Mutating a minibinder against a bacterial VapC toxin

The target is a bacterial VapC family toxin from a type II toxin-antitoxin system.

Target sequence: MARYLLDTHTLLWHLEESAELPIMVRELLLQPTNQVFISVASWWEMAIKLSIGKLNTRAPLAQLMQLADQGYFKSLAIEPSHLLQLAQLPFPANGHRDPFDRLLIAQAQAENLTLLSRDAKFDAYSVQRLS

Starting binder sequence: MLDARDFVRAIVESAGGQDAILAAAAYLFIDDLLDAEDDEEHDEIAEYMLRQLMPDLTPEEAKEAWRELKREYRRRR

In silico complex, binder last:
């Protein structure tokens, strides 16, 4: 039984029923035996980017959160251990420097989760990724 | 600039609750963004995080504080 963590784009694609969501991920999310986590960090990222005008969504954030609550997703809070992992996370030469993505990487490492993401830049870090 | 890792360790050891966790995250985000290439979105996120840490800052004061932090960080490198 695999344990997965959605990145923010994959979460949004799922909630908005976007064709951008890879078929393999869509089918994985339909299986209730899979443990799929949504990080509070992804909600935090969306809230900030909406407030500064750098993200547009089809529905208000509260409605997106309600939709996620109706699924089989598990919530992943930000814990002190995740922040200690982030503080020690290296900056690989070809790695992504987005701090929200780096927090998700730190959480995936601390909780032993596989990232569901199309972003190949995650592969510069010590995490497993599926797309 | 103080080592962000020492600050995070102090917050974690103090068990300061959810507000302390968010402040530590905001501090780490600013530290990450100081190393990042210039980008309008990065600037706006950093300014947002500065206001999380120092809620009395106006948006204009946060923008100036971020500019000054970047200047100081780059001068020391």
């Amino acid at each position: 039984m695999a344990r997965y963590l959605l990145d923010t784009h994959t979460l949004l694609w799922h909630l908005e029923e976007s064709a951008e969501l890879p078929i393999m991920v869509r089918e994985l999310l339909l299986q209730p035996t899979n443990q799929v986590f949504i990080s509070v960090a992804s909600w935090w990222e969306m809230a900030i980017k909406l407030s500064i005008g750098k993200l547009n969504t089809r529905a208000p954030l509260a409605q997106l959160m309600q939709l996620a609550d109706q699924g089989y997703f598990k919530s992943l809070a930000i814990e002190p251990s995740h922040l200690l992992q982030l503080a020690q996370l290296p900056f690989p030469a070809n790695g992504h420097r987005d701090p929200f993505d780096r927090l998700l990487i730190a959480q995936a490492q601390a909780e032993n989760l596989t990232l569901l993401s199309r972003d190949a830049k995650f592969d510069a870090y010590s995490v497993q990724r599926l797309s | 600039m103080l080592d962000a890792r020492d600050f995070v360790r102090a917050i974690v050891e103090s068990a300061g609750g959810q507000d302390a966790i968010l402040a530590a995250a905001a501090y780490l985000f600013i530290d990450d963004l100081l190393d990042a290439e210039d980008d309008e979105e990065h600037d706006e996120i950093a300014e947002y995080m500065l206001r999380q840490l120092m809620p009395d800052l106006t948006p204009e004061e946060a923008k100036e504080a971020w500019r000054e932090l970047k200047r100081e960080y780059r001068r020391r490198r």

All structures and binding effects described here come from computation and would need to be confirmed by experiment.

The first variant makes the mutation L33->R in the binder's second helix, and the modelled interface is essentially unchanged. L33 rests against target P99, and the arginine keeps that contact while adding a hydrogen bond to the backbone of target R97. Binder D32 also engages R97, but binder F29 loses touch with target W44 and L103. The polar gains may simply be offset by poorer hydrophobic packing. The starting design remains the current lead.

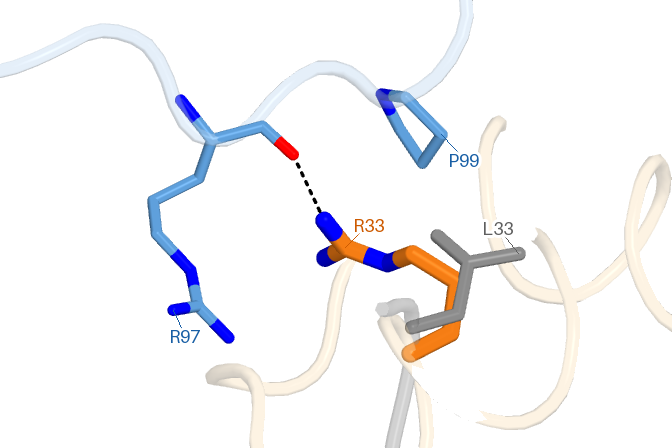
L33->R beside target R97 and P99, with the old side chain in gray, the new one in orange and target residues in blue. Each close-up shows one of several predicted models, with close polar atoms joined by dashes; a bond that most other predictions lack is treated as absent in the text.

Combining V12->I, A25->H, F29->Y and E40->D makes the modelled interface deteriorate sharply. In the current lead, V12 touches target P80, A25 fits against target W44 and L83, F29 sits among target W44, P99, F100 and L103, and E40 forms a salt bridge with target K54. The variant has no reliable binding pose, so its contacts cannot be read. A histidine may be too bulky for the space around A25, but any of the four mutations could contribute, and none is kept.

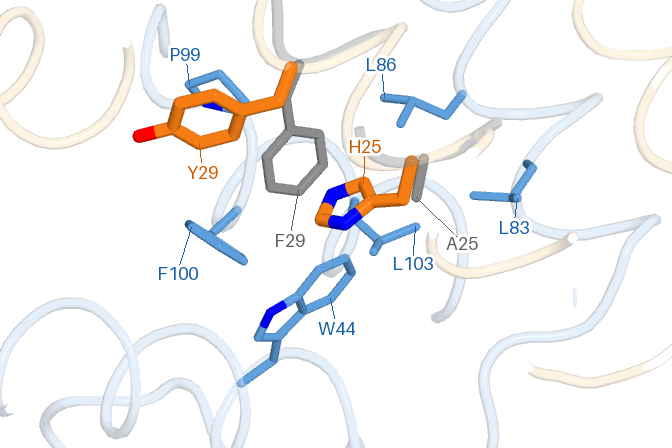
F29->Y and A25->H, shown with target W44, L83, L86, P99, F100 and L103.

The pair A25->G and Y48->F is expected to reduce affinity greatly, and the model cannot place this binder with any certainty. Glycine removes the methyl group that meets target W44 and L83, and it tends to destabilize a helix. Phenylalanine keeps the ring that binder Y48 lays against target I48, losing only the hydroxyl. The glycine seems the likelier culprit, though the two are not separated. Both are discarded.

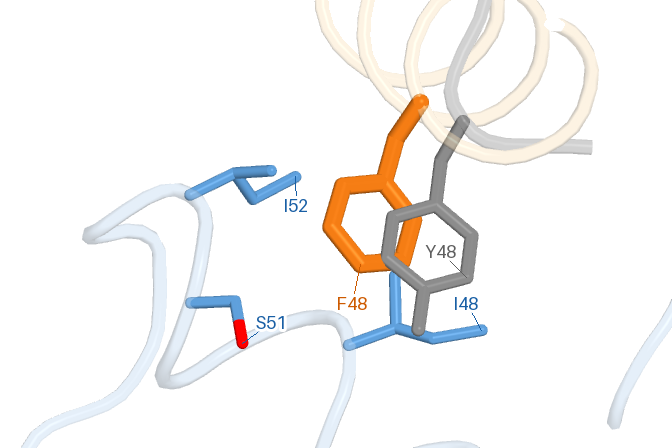
Y48->F, shown with target I48, S51 and I52.

With E44->L, in the binder's third helix, the modelled interface improves. The glutamate only grazes target I52 and K54, whereas the leucine packs against both. A nonpolar side chain probably makes a better partner for the isoleucine and for the aliphatic stem of the lysine. Since this is the only mutation, the gain can be assigned to it, and the variant becomes the current lead.

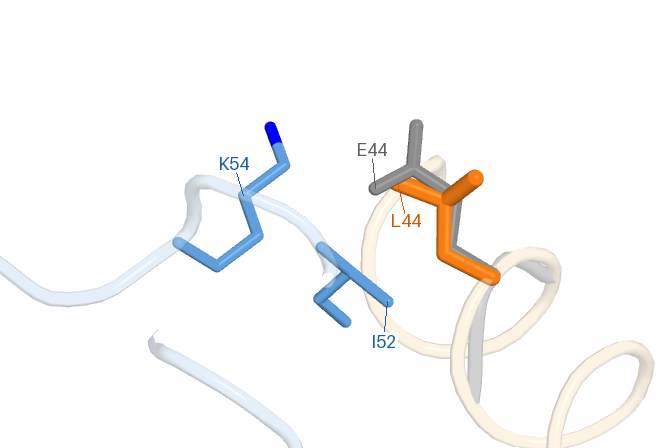
E44->L, shown with target I52 and K54.

The next variant adds L28->I, D32->E, L33->F and A36->L, which together are expected to enhance affinity. Binder I28 holds on to target L83 and L86 but gives up A87. E32 preserves the aspartate's salt bridge with target R102 and its packing on F91, and F33 takes over the contact with target P99. In the binder loop that follows, L36 lies against target R97, which the alanine scarcely reached.

Elsewhere, binder A26 now meets target W44 and binder I45 meets target I48, while binder E40 loses some packing against target K54. Larger nonpolar side chains near target R97 and P99 could explain the gain, but no one mutation can be credited. All four pass into the current lead.

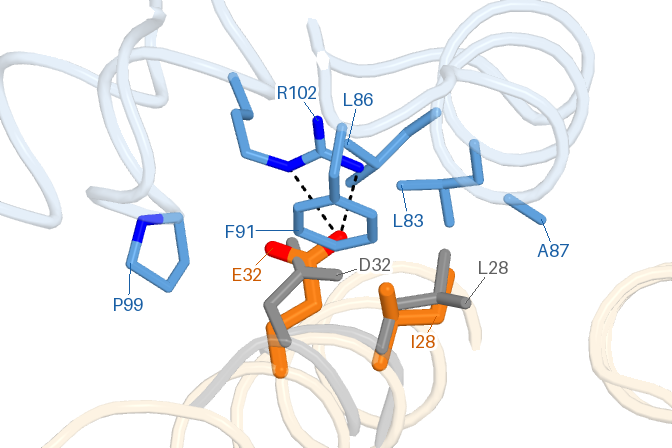
D32->E and L28->I, shown with target L83, L86, A87, F91, P99 and R102.

V12->R, in the first helix, leaves predicted affinity about where it was. The valine's contact with target P80 disappears, the arginine finds no lasting partner, and binder E32 loses its packing against target R102. That these losses cost so little suggests that position 12 is peripheral to the interface. The current lead keeps its valine.

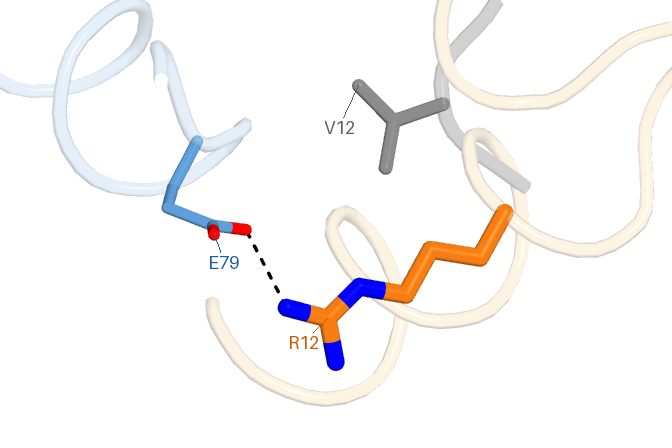
V12->R near target E79, with the old binder laid onto the new pose.

Reversing a charge with E40->K is expected to reduce affinity. Binder E40, in the third helix, forms a salt bridge with target K54, and the lysine that replaces it makes no stable contact with the target. The likely cost is the lost ion pair, perhaps with some repulsion between the two lysines. E40 stays.

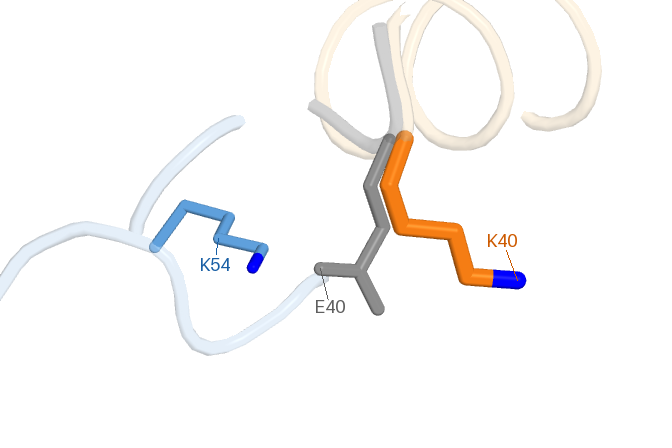
E40->K, shown with target K54.

When R5->F is paired with F29->R, the modelled interface deteriorates severely, and no dependable pose emerges. Binder R5 only brushes target A87, but F29 occupies the hydrophobic pocket formed by target W44, P99, F100 and L103. Burying a charged group there should be costly, which makes F29->R the stronger suspect, although it is not tested alone. Neither mutation is retained.

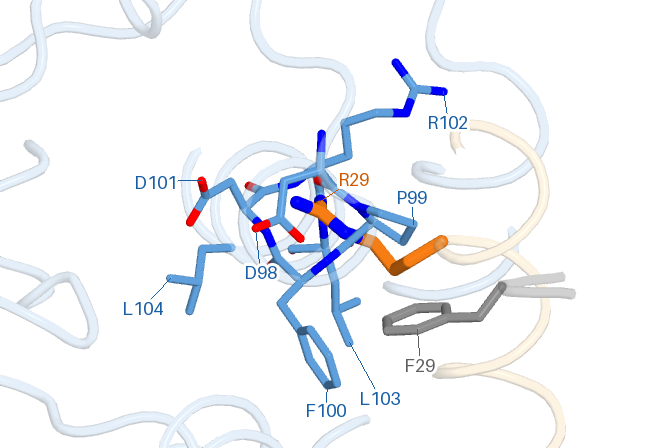
F29->R among target residues D98 to L104, with the variant laid onto the earlier design's pose.

A large drop in predicted affinity follows Q18->R, A24->F, I28->V and L36->M. Binder Q18 and A24 lie at the margin, just reaching target I78 and L83 respectively, while I28 packs against target L83 and L86, and L36 against target R97. Valine might leave a gap beside the two target leucines, and phenylalanine might crowd position 24. Without a trustworthy pose these remain guesses, and the current lead stands.

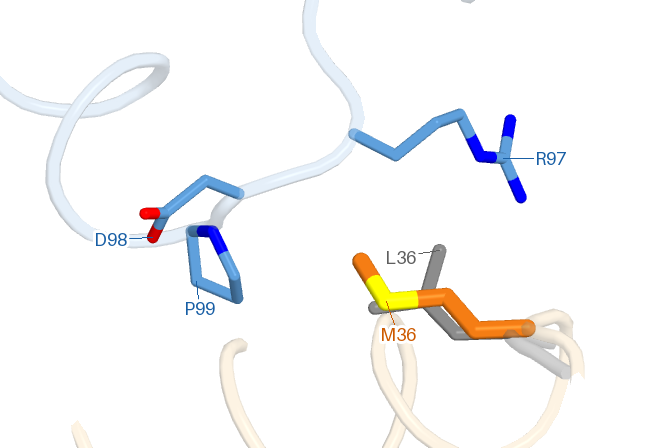
L36->M, shown with target R97, D98 and P99.

A26->L and F29->Y go in together on the second helix, and the modelled interface improves. L26 keeps the alanine's contact with target W44, offering the indole a larger nonpolar side chain. Y29 sits among the same target residues as the phenylalanine did: W44, P99, F100 and L103. Binder L36 also reaches target P99, while binder M49 slips away from target W44.

Fuller packing around the tryptophan is a plausible explanation, but the share of each mutation is unknown. The result does show that tyrosine can be accommodated at 29, so the earlier setback involving F29->Y more likely came from its companions. This variant is now the current lead.

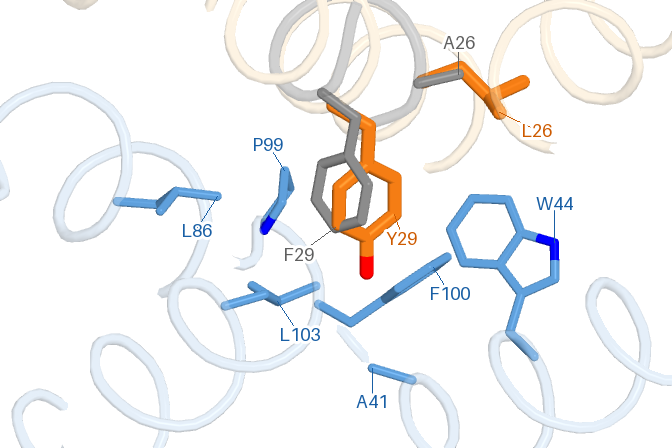
F29->Y and A26->L, shown with target A41, W44, L86, P99, F100 and L103.

Introducing I28->V with M49->H is expected to reduce affinity substantially, and the binder no longer settles into a convincing pose. M49, on the third helix, lies against target I48 and F100, a nonpolar surface that probably suits a flexible methionine better than a polar imidazole. The valine again shortens the side chain facing target L83 and L86. Either could be responsible, and both are dropped.

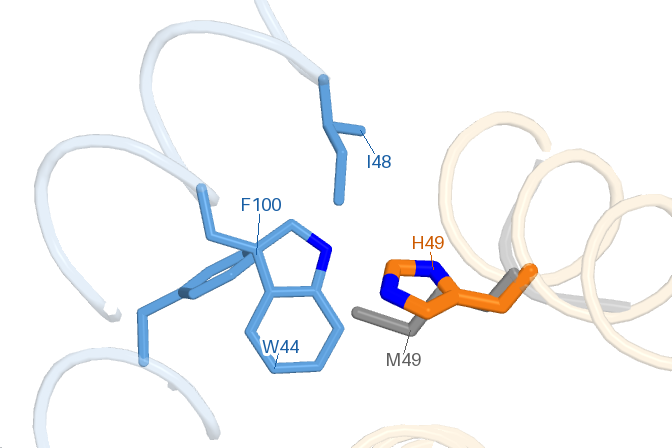
M49->H, shown with target W44, I48 and F100.

The single mutation E32->L causes the modelled interface to deteriorate drastically, leaving no credible pose. Binder E32 packs against target F91, P99 and R102 and pairs its carboxylate with the guanidinium of R102. Leucine could supply nonpolar contact but cannot make the salt bridge. Since both aspartate and glutamate make it, the negative charge appears to be what this site needs. The glutamate is kept.

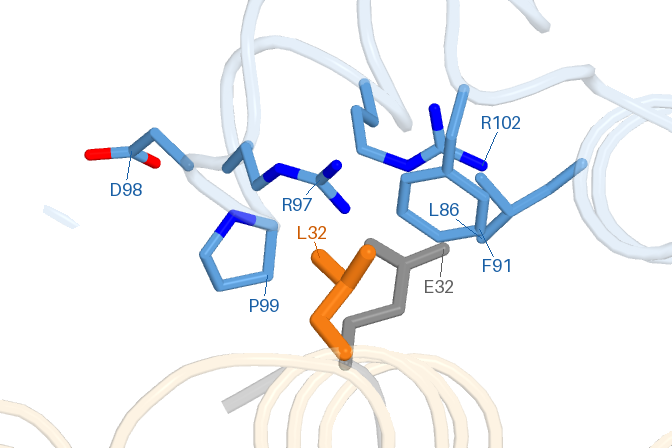
E32->L, shown with target L86, F91, R97, D98, P99 and R102.

For Y29->H with L53->I, predicted affinity falls steeply. Here the histidine still touches target W44, P99, F100 and L103, just as the tyrosine does, and binder position 53 has no persistent target contact with either side chain. Binder V8 loses target L83, and binder L22 loses target W44. These changes hardly account for so large a fall, though a smaller, more polar ring may touch the same residues while filling the pocket poorly. The variant is set aside.

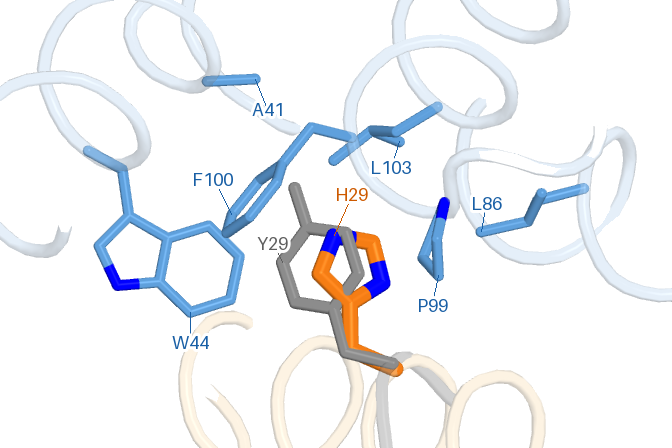
Y29->H, shown with target A41, W44, L86, P99, F100 and L103.

Pairing Y29->H with R5->V also makes the modelled interface deteriorate markedly, this time without a reliable pose. In the current lead, binder R5 lies against target Q88, which a short valine might not reach. The histidine in the target's hydrophobic pocket is the feature shared with the previous variant, so suspicion falls on it. Neither mutation is adopted.

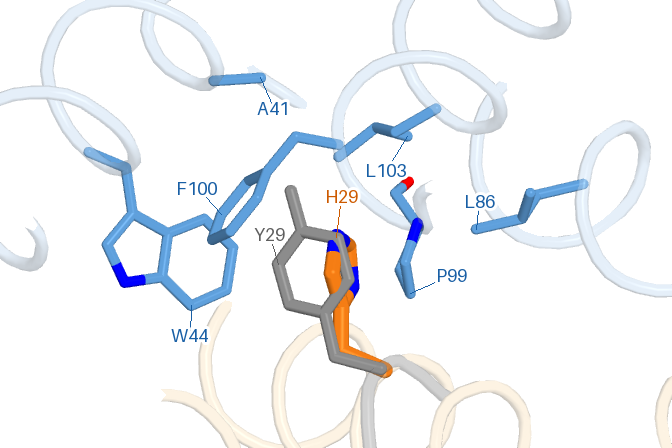
Y29->H from the variant that also carries R5->V, with target A41, W44, L86, P99, F100 and L103.

On its own, Y29->H is expected to reduce affinity greatly, and again the binder's position is uncertain. The histidine is therefore enough to account for both preceding results. Phenylalanine and tyrosine both fit among target W44, P99, F100 and L103, so the pocket seems to need a large, mostly nonpolar ring, and aromaticity alone is not sufficient. Y29 remains.

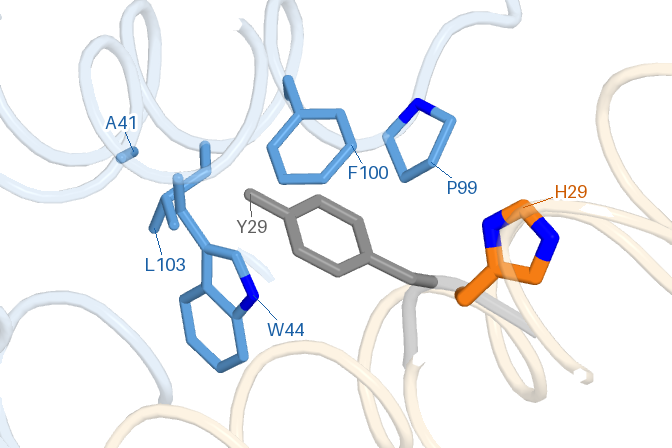
Y29->H alone, shown with target A41, W44, P99, F100 and L103.

With R9->V, A24->S, E40->L and E41->S, the modelled interface deteriorates badly and yields no clear pose. Binder R9 and A24 make only glancing contact with target L84 and L83. E40 and E41, however, form salt bridges with target K54 and K49 respectively, and neither replacement can do so. Losing both acids is the most natural explanation, in keeping with E40->K, but it is not isolated here. The current lead is unchanged.

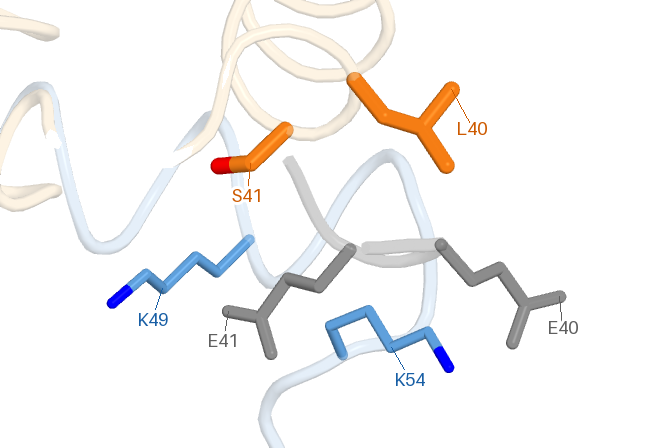
E41->S and E40->L near target K49 and K54, with the variant laid onto the earlier design's pose.

The mutations L36->I and E41->D bring a large loss of predicted affinity, with no well-defined pose. Binder L36 packs against target R97 and P99, and the beta-branched isoleucine may fit that loop differently. Aspartate keeps the charge of E41 but is a methylene shorter, so it may struggle to pair with target K49 while lying against K54. Both changes are chemically conservative, and it is unclear which matters. Neither is carried forward.

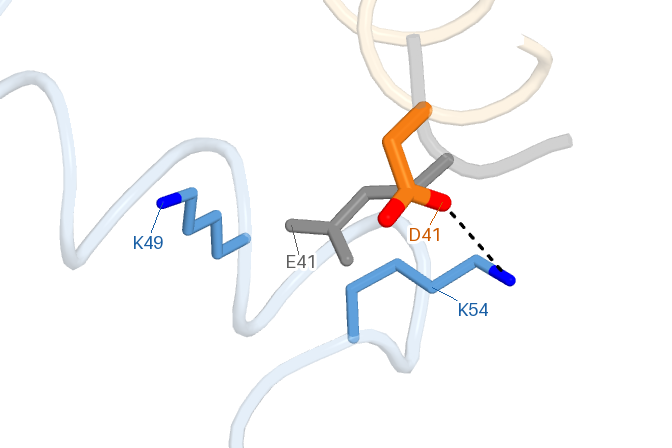
E41->D, shown with target K49 and K54.

A variant carrying A24->I, I28->V, F33->R and E40->R is expected to reduce affinity sharply, and it too cannot be placed reliably. It adds bulk at the edge of target L83, trims the side chain facing L83 and L86, removes the ring covering target P99 and F100, and puts a positive charge opposite target K54. Arginine at 33 was neutral in the starting design and lysine at 40 was harmful, which points toward the charge reversal without clearing the others. All four are rejected.

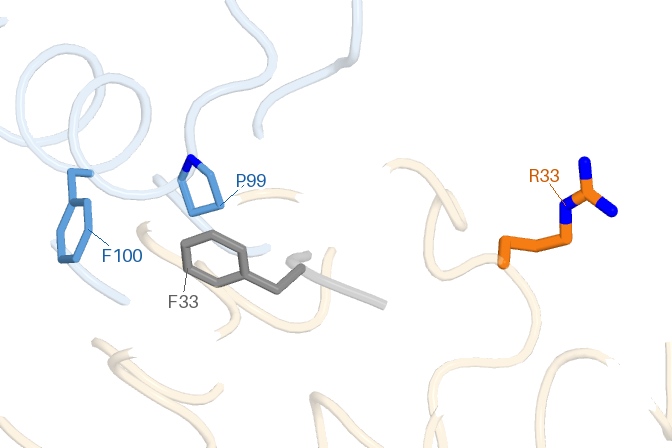
F33->R beside target P99 and F100, with the variant laid onto the earlier design's pose.

The best design overall is the lead that emerged from A26->L and F29->Y, which also carries L28->I, D32->E, L33->F, A36->L and E44->L. Its interface is predicted with confidence and is expected to give much higher affinity than the starting design.

Final binder sequence: MLDARDFVRAIVESAGGQDAILAAALYIYIDEFLDLEDDEEHDLIAEYMLRQLMPDLTPEEAKEAWRELKREYRRRR

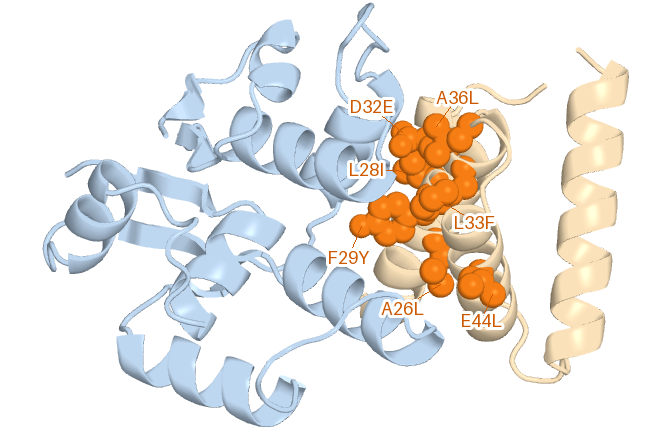
The whole final complex, with the target in pale blue, the binder in pale orange and the side chains that differ from the start as orange spheres.

The predictions favor a binder that covers this target's hydrophobic surface and supplies acids to the basic residues around it. The second helix carries the core, with tyrosine or phenylalanine at 29 in the pocket of target W44, P99, F100 and L103. Around it, the best model has A25, L22 and L26 against target W44, I28 against target L83 and L86, and F33 and L36 along the target's R97 to F100 stretch, although their individual contributions are unresolved. On the third helix, leucine is preferred to glutamate at 44, beside target I52, and I45, Y48 and M49 cover target I48. Charge pairing calls for an acid at 32 facing target R102, with glutamates at 40 and 41 facing target K54 and K49.

The clearest things to avoid, each predicted to be harmful alone, are histidine at 29, loss of the acid at 32 and a positive charge at 40. Arginine at 29, valine at 28, histidine at 49 and replacements for A25 or E41 also warrant caution, though they appear only in unfavorable combinations. Arginine at 12 or 33 brings no predicted benefit.